# Side-chain changes in a minibinder against dTDP-4-dehydrorhamnose 3,5-epimerase

The target is a bacterial dTDP-4-dehydrorhamnose 3,5-epimerase.

Target sequence: MTSLSQPFLGAHLLKPKVFEDARGDFVKTFHSGAFAELGIPFAPAEEFFSTSRKGVLRGMHFQLPPHDHAKLVYCIRGRVLDVLVDLRKTSPTYRQVASAELSCENHHQFYIPSGVAHGFLALEDNSVMVYKTTTVYAPSHDAGIRWDSFDFNWGTTAPIISPRDTAFSPLADFVSPF

Starting binder sequence: GKGMTKKSRKRKKALIRFYRKMLLILIKMSNVLRKIKEKLSKNKSDKAVRKFIKRMLREIERLMERIQRRLKKVLNQ

Modelled complex:
């Protein structure tokens, strides 16, 4: 497990160990010892995945304190443009945007600390994103900011978005608790 | 503090700006070192240099943690 960069303090773009042989790939997406060696405090409590058609946009999501959490996200089929917005007022990158392509070809992962909003645009049909989170879903604390309310070019003007995600407040109006 | 003066608020803003700048510089330095380490891992002859860079990254992380704690205290005043 290698940290390729910290786009924000405590956020990591990660490259897992990959073994290839005649049968295919084995990818170690999470290992507690490897994360401890990197200094990443990650204890997952919940895991889920989504499947998205090309052009689907999901985000920008986070959970509010005291149910806030870190996430480990990666793409096991297809390809996504994954986007982070730093909502931590103490951060030198407060309100800044970072992105990376996550795919089944590059195996890259984002570790996303509490207080960083997350979203993605599916670049291929049948894109499968896996999530591990450090607290379970808390619907009363599930929150977000609007996908098109910060300085970032997604490469599309007409993504497929849920009514919920369309209705989030813009970043400019968001009062951060982080 | 209750009833912060205009001078005290100005000092607080200056400290916040200073600590944020320090953290940003340290993040950028750490990312440069990670890029160098990745290039060296493709060239197996540089094991000792990679270990040295790994130690430098740990020291930068410790310094960032100290500065974060100080910044948090200032923001909570």
């Amino acid at each position: 497990m290698t940290s390729l960069s910290q786009p924000f303090l405590g956020a990591h773009l990660l490259k897992p160990k990959v073994f290839e042989d005649a049968r295919g790939d084995f990818v170690k997406t999470f290992h507690s010892g490897a994360f401890a060696e990197l200094g990443i405090p990650f204890a997952p409590a919940e895991e889920f995945f989504s499947t998205s058609r090309k052009g689907v946009l999901r985000g920008m999501h986070f959970q509010l304190p005291p149910h806030d959490h870190a996430k480990l996200v990666y793409c096991i089929r297809g390809r996504v443009l994954d986007v982070l917005v730093d909502l931590r007022k103490t951060s030198p990158t407060y309100r800044q945007v970072a992105s990376a392509e996550l795919s089944c070809e590059n195996h890259h992962q984002f570790y996303i600390p509490s207080g960083v909003a997350h979203g993605f645009l599916a670049l291929e049909d049948n894109s499968v994103m896996v999530y591990k989170t450090t607290t379970v879903y808390a619907p009363s604390h599930d929150a977000g900011i609007r996908w098109d309310s910060f300085d970032f070019n997604w490469g599309t003007t007409a993504p497929i978005i849920s009514p919920r995600d369309t209705a989030f407040s813009p970043l400019a109006d968001f009062v951060s608790p982080f | 503090g209750k009833g912060m003066t205009k001078k005290s608020r100005k000092r607080k803003k200056a400290l916040i700006r200073f600590y944020r700048k320090m953290l940003l510089i340290l993040i950028k330095m750490s990312n440069v070192l990670r890029k160098i380490k990745e290039k060296l891992s493709k060239n197996k002859s540089d094991k000792a240099v990679r270990k040295f860079i790994k130690r430098m990254l740990r020291e930068i992380e410790r310094l960032m943690e100290r500065i974060q704690r100080r910044l948090k205290k200032v923001l909570n005043q």

Every structure described here, and every gain, loss or absence of effect, is estimated by computation rather than measured.

## E61R

Of the starting design and its E61R mutant, the better predicted binder is the mutant. On the binder's second helix, E61 only grazes target Q6, whereas arginine hydrogen-bonds to the backbone of target L38 and rests against G39. A target helix ends here, and its exposed carbonyls probably suit a long, positive hydrogen-bond donor better than an acid. This mutant becomes the reference, the design on which further changes are made and judged.

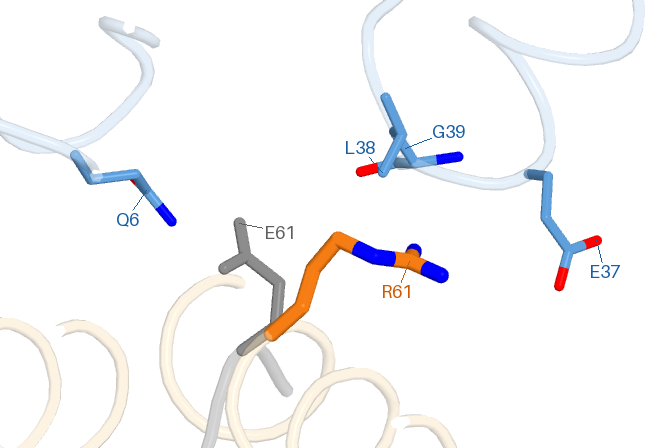
E61R beside target Q6, E37, L38 and G39, with the old side chain in gray, the new one in orange and target residues in blue. In every panel, a dashed line is a polar contact in that particular model; the text goes by what most predictions agree on, which may be fewer bonds.

## N31T

The N31T mutant's predicted grip on the target is far looser than before. In the reference, N31 on the binder's first helix lies against target S5 and Q6 and hydrogen-bonds to the Q6 backbone. The mutant cannot be placed reliably on the target, perhaps because threonine is too short to make that bond. Asparagine stays.

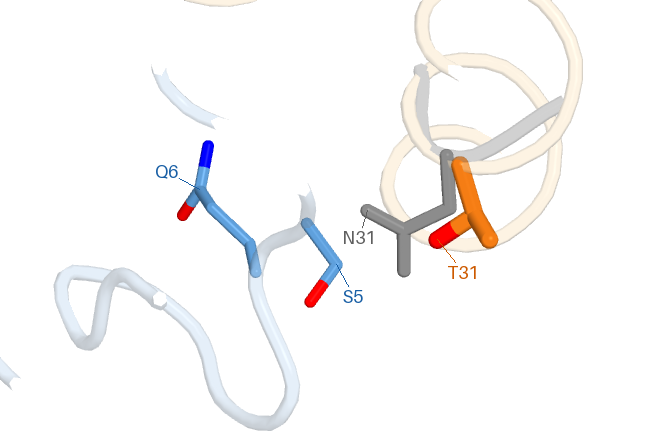
N31T near target S5 and Q6, with the mutant laid onto the reference pose.

## L24R/R34Y

The computed verdict on L24R/R34Y is reduced binding. Both positions lie on the binder's first helix, where L24 touches target P92, and R34 runs along target S3, L4 and S5, hydrogen-bonding to S3. No dependable bound arrangement emerges for the mutant. Placing a charge against the nonpolar proline ring is a plausible cost, but this pair cannot separate the two changes, and it is set aside.

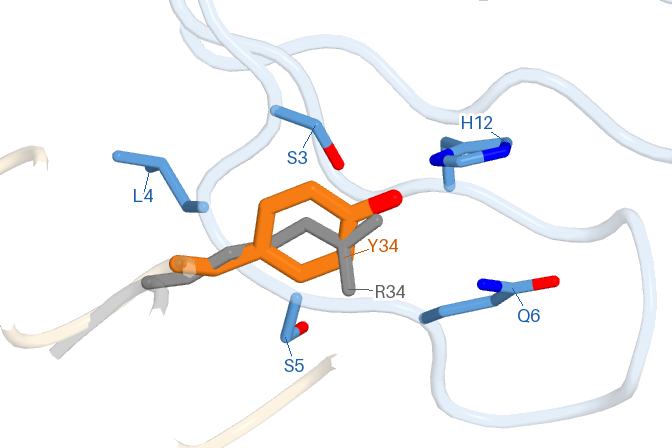
R34Y with target S3, L4, S5, Q6 and H12.

## L24Q

Between the reference and the L24Q mutant, the reference is predicted to be much the better binder and is retained. Binder L24 offers a hydrocarbon surface to target P92; with glutamine, the binding geometry becomes uncertain. Because the two side chains are of broadly similar size, polarity is the likely problem, a reading that also fits the earlier mutant containing L24R.

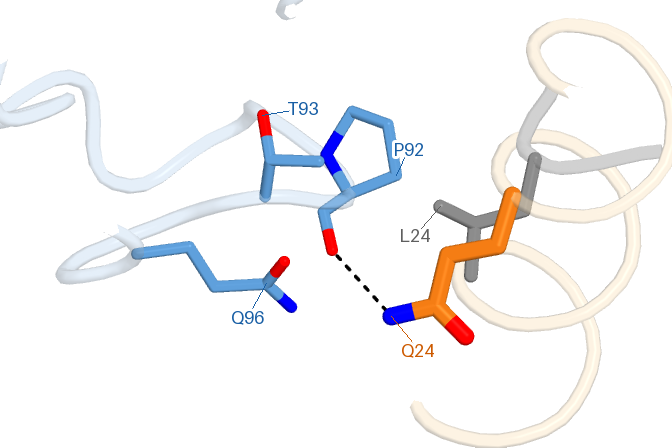
L24Q with target P92, T93 and Q96.

## Q68R

With Q68R, the modelled hold on the target is far weaker than before. Q68, on the binder's second helix, sits against target L9 in the reference, while the mutant has no trustworthy placement. A longer, charged side chain may be hard to accommodate beside that leucine. The change is dropped.

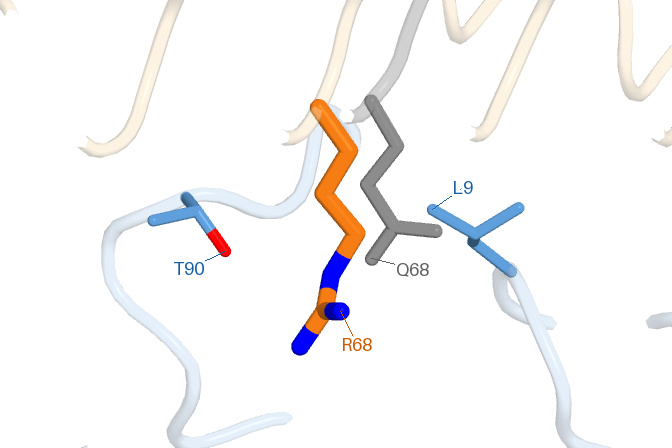
Q68R with target L9 and T90.

## I27L/R34Y

For I27L/R34Y, the predicted verdict is greatly improved binding. On the binder's first helix, I27 contacts target L9, whereas L27 meets target Q6 and F8. Binder Y34 still covers target S3, L4 and S5, but exchanges arginine's hydrogen bond to S3 for packing and a hydrogen bond at Q6.

Leucine branches farther from the backbone than isoleucine and may fit this loop better, while tyrosine offers a broad ring with a polar tip. Neither change is tested alone, so the gain belongs to the pair, and both enter the reference.

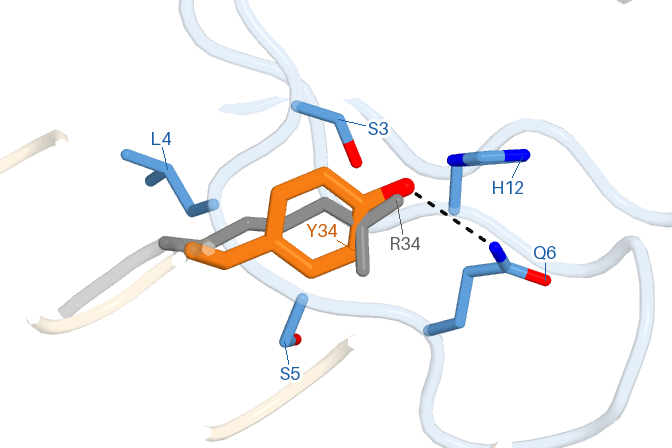
R34Y alongside target S3 to Q6 and H12.

## K72Q

Of the reference and the K72Q mutant, neither is predicted to bind better. K72, late in the binder's second helix, has no persistent partner, and glutamine merely brushes target T90. Elsewhere, binder R61 loses its hydrogen bond to the target L38 backbone without evident net cost. The reference stays as it is.

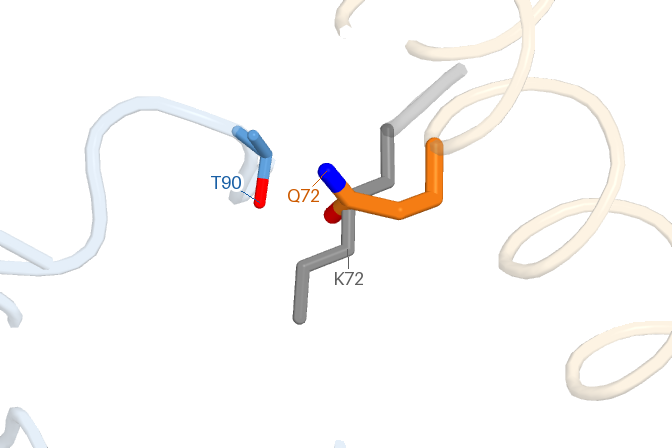
K72Q near target T90.

## K13E/K72Q

The K13E/K72Q mutant's computed grip is no tighter or looser than the reference's. Neither binder position, 13 on the first helix or 72 on the second, keeps a lasting contact before or after the change. That probably explains why even a charge reversal at position 13 is tolerated. The pair is not adopted.

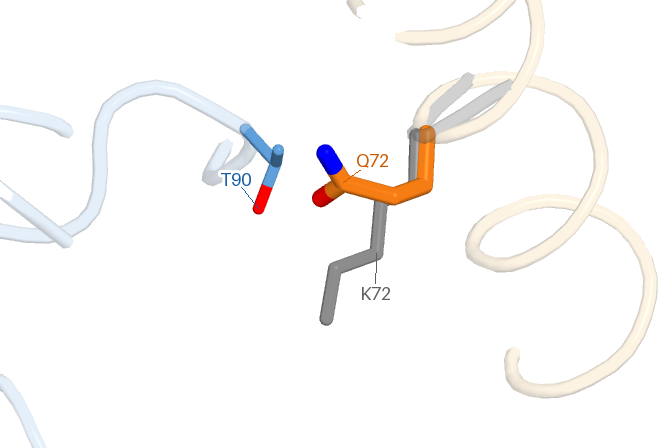
The K72Q change of K13E/K72Q, with target T90.

## N31L

The modelled verdict on N31L is sharply reduced binding. Leucine resembles asparagine in shape, but its side chain cannot make binder N31's hydrogen bond to the target Q6 backbone, and no reliable complex is obtained. Taken with N31T, this suggests that the position needs both the reach and the hydrogen bonding of the amide. N31 remains.

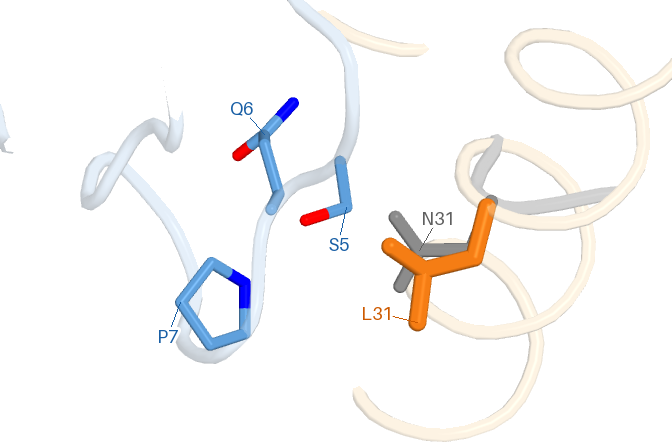
N31L near target S5, Q6 and P7, with the mutant superposed on the reference pose.

## A48K/M64V/K72Q

Between the reference and A48K/M64V/K72Q, the better predicted binder is the mutant. All three changes lie on the binder's second helix. Position 48 has no stable contact in either form, V64 preserves methionine's contact with target L9, and Q72 now settles against target T90.

Contacts on the first helix also shift. Binder L27 adds target L9, and binder S30 gains a hydrogen bond to target Q6. Binder Y34 picks up target H12 while giving up L4, S5 and its bond to Q6. The smaller valine may let the helices seat differently, but no single change can be credited, and K72Q alone is neutral. All three are carried forward.

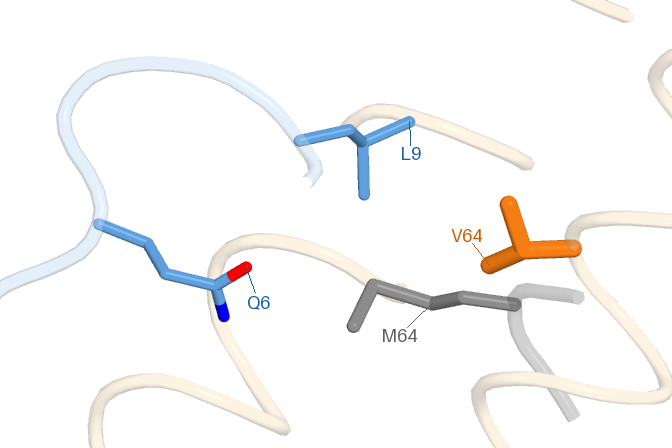
M64V with target Q6 and L9.

## L24M

The L24M mutant is expected to hold the target about as tightly as the new reference. Methionine at binder position 24 lies against target P92 just as leucine does. Set beside the large loss with glutamine, this suggests that nonpolar character matters more here than exact shape. The reference keeps leucine.

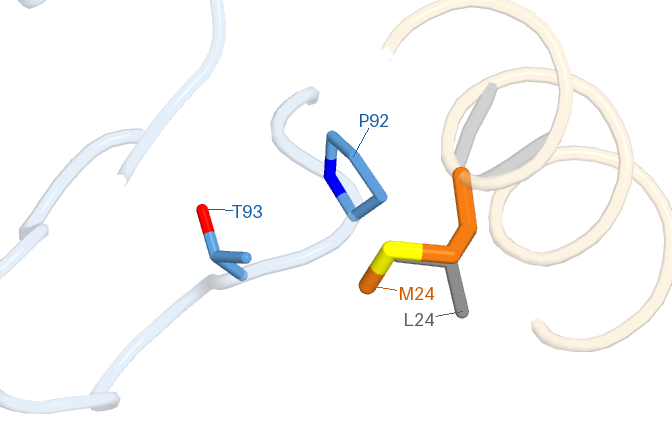
L24M with target P92 and T93.

## L24M/E38H

The prediction for L24M/E38H is reduced binding. Binder M24 again maintains the contact with target P92. Farther along the first helix, E38 rests on target T2, whereas histidine only skims T2 and L4. Binder K37 also loses its salt bridge to target E37, although binder Y34 gains contact with target Q6 and R61 regains its bond to the target L38 backbone. Since L24M alone is neutral, E38H is the likelier cause. Neither is kept.

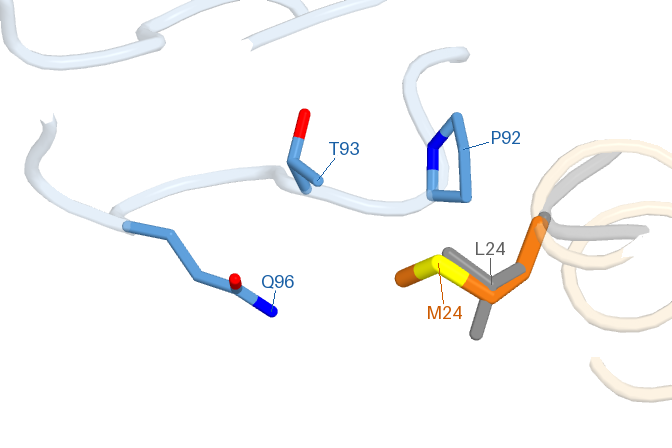
L24M with target P92, T93 and Q96.

## K54Y/Q68L/L71H

Of the reference and K54Y/Q68L/L71H, the reference is computed to bind better. On the binder's second helix, Y54 replaces lysine's salt bridge to target E37 with hydrogen bonds to the target A36 and E37 backbone. Binder L68 and H71 both stay against target T90, with histidine bonding to its backbone, and binder L75 joins them.

Meanwhile, binder S30 loses its bond to target Q6, and binder K37 its salt bridge to target E37. The new hydrogen bonds may not repay the loss of both charge pairs, though the three changes cannot be judged separately. None is retained.

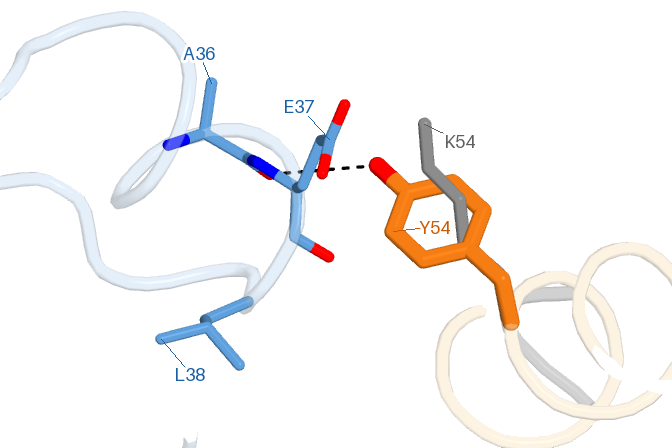
K54Y with target A36, E37 and L38.

## L23F/K54R/L71V

The predicted grip of L23F/K54R/L71V is far looser than that of the reference. Before the changes, binder L23 on the first helix spans target L9 and P92, binder K54 pairs with target E37, and binder L71 meets target T90. Phenylalanine might crowd its site and valine might fall short, while arginine at least preserves the charge. With no credible model of the bound mutant, the cause remains unresolved, and the reference stands.

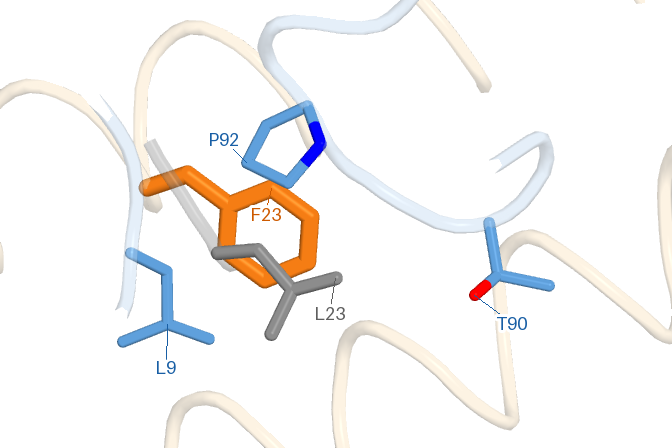
L23F with target L9, T90 and P92.

## E38H

The computed verdict on E38H alone is reduced binding. Binder position 38 loses its contact with target T2 and makes only a glancing one with L4. Binder S30 releases target Q6, and binder Y34 moves its packing and hydrogen bond from target L38 to Q6, while binder L75 gains target T90. Histidine is thus enough to cause a predicted loss like that of L24M/E38H, possibly because both mutants weaken the T2 contact. Glutamate stays.

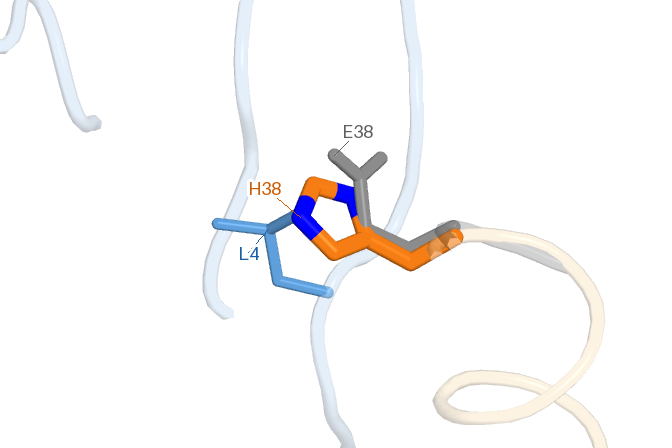
E38H near target L4, with the reference binder laid onto the mutant pose.

## S30A/R61Q/Q72E

Between the reference and S30A/R61Q/Q72E, the better predicted binder by a wide margin is the reference. In the binder, A30 lacks the hydroxyl that bonds to target Q6, Q61 loses arginine's light touch on target L38 and G39, and E72 scarcely reaches target T90. Binder Y34 also leaves target H12 and L38 for Q6, and binder L75 gains target T90. All three changed positions lose contact, so the cost may be shared. The set is discarded.

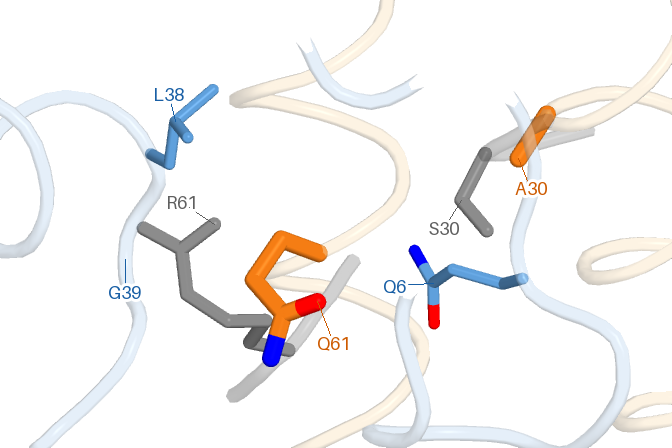
R61Q and S30A with target Q6, L38 and G39.

## L23P/L27V/V64T

With L23P/L27V/V64T, the modelled hold is far weaker than before. All three binder positions contact target L9 in the reference, and the mutant's position on the target is uncertain. Proline probably distorts the first helix, valine shortens the reach toward target Q6 and F8, and threonine brings a hydroxyl into a nonpolar contact. Any of these could contribute, and none is kept.

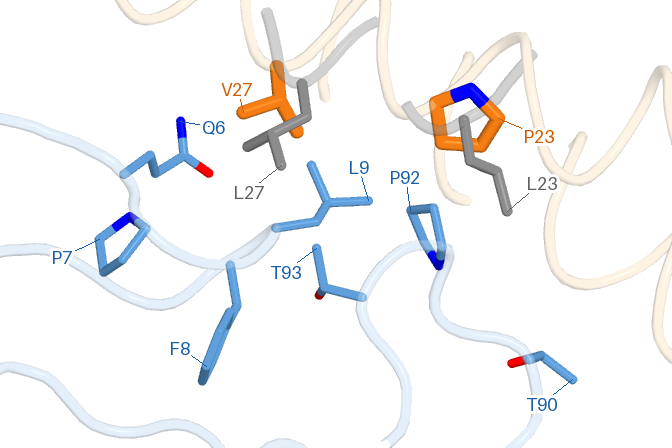
L27V and L23P with target Q6, F8, L9, T90 and P92.

## The resulting design and what the target favors

The best design overall is I27L/R34Y/A48K/E61R/M64V/K72Q, which has a confidently modelled interface and is predicted to bind far better than the starting design.

Final binder sequence: GKGMTKKSRKRKKALIRFYRKMLLILLKMSNVLYKIKEKLSKNKSDKKVRKFIKRMLREIRRLVERIQRRLQKVLNQ

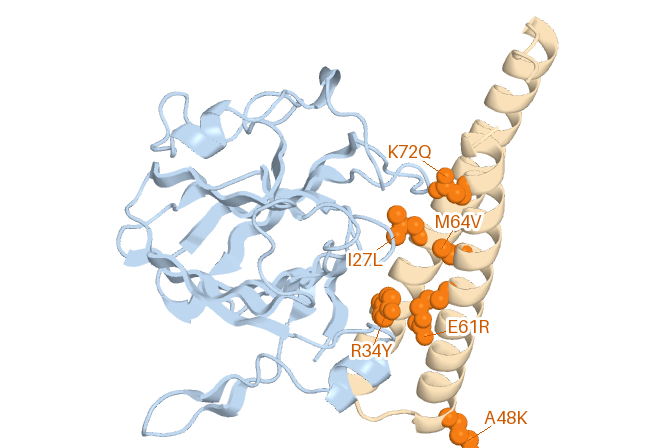
The whole final complex, with the target in pale blue, the binder in pale orange and side chains that differ from the start as orange spheres.

The predictions favor a nonpolar patch over target L9 and P92, formed by binder L23, L24, L27 and V64. Methionine serves equally well at position 24. Beside this patch, the target's N-terminal segment appears to need well-placed polar groups: binder N31 for the backbone of target Q6, S30 for another bond to that residue, and E38 against target T2. Tyrosine at binder position 34, favored together with L27, bridges target S3, H12 and L38.

Around these contacts, the models favor positive side chains near the end of the target helix, with binder K37 and K54 pairing with target E37 and arginine preferred to glutamate at binder position 61. Along the target loop from K89 to P92, binder R20 supplies a hydrogen bond to the backbone, while binder Q68, L71, Q72 and L75 provide uncharged packing surfaces.

The single binder changes to avoid, on these predictions, are glutamine at 24, threonine or leucine at 31, histidine at 38 and arginine at 68. Combined changes also argue, less directly, against phenylalanine or proline at 23, against making the nonpolar patch more polar, and against trading the salt bridges to target E37 for backbone hydrogen bonds.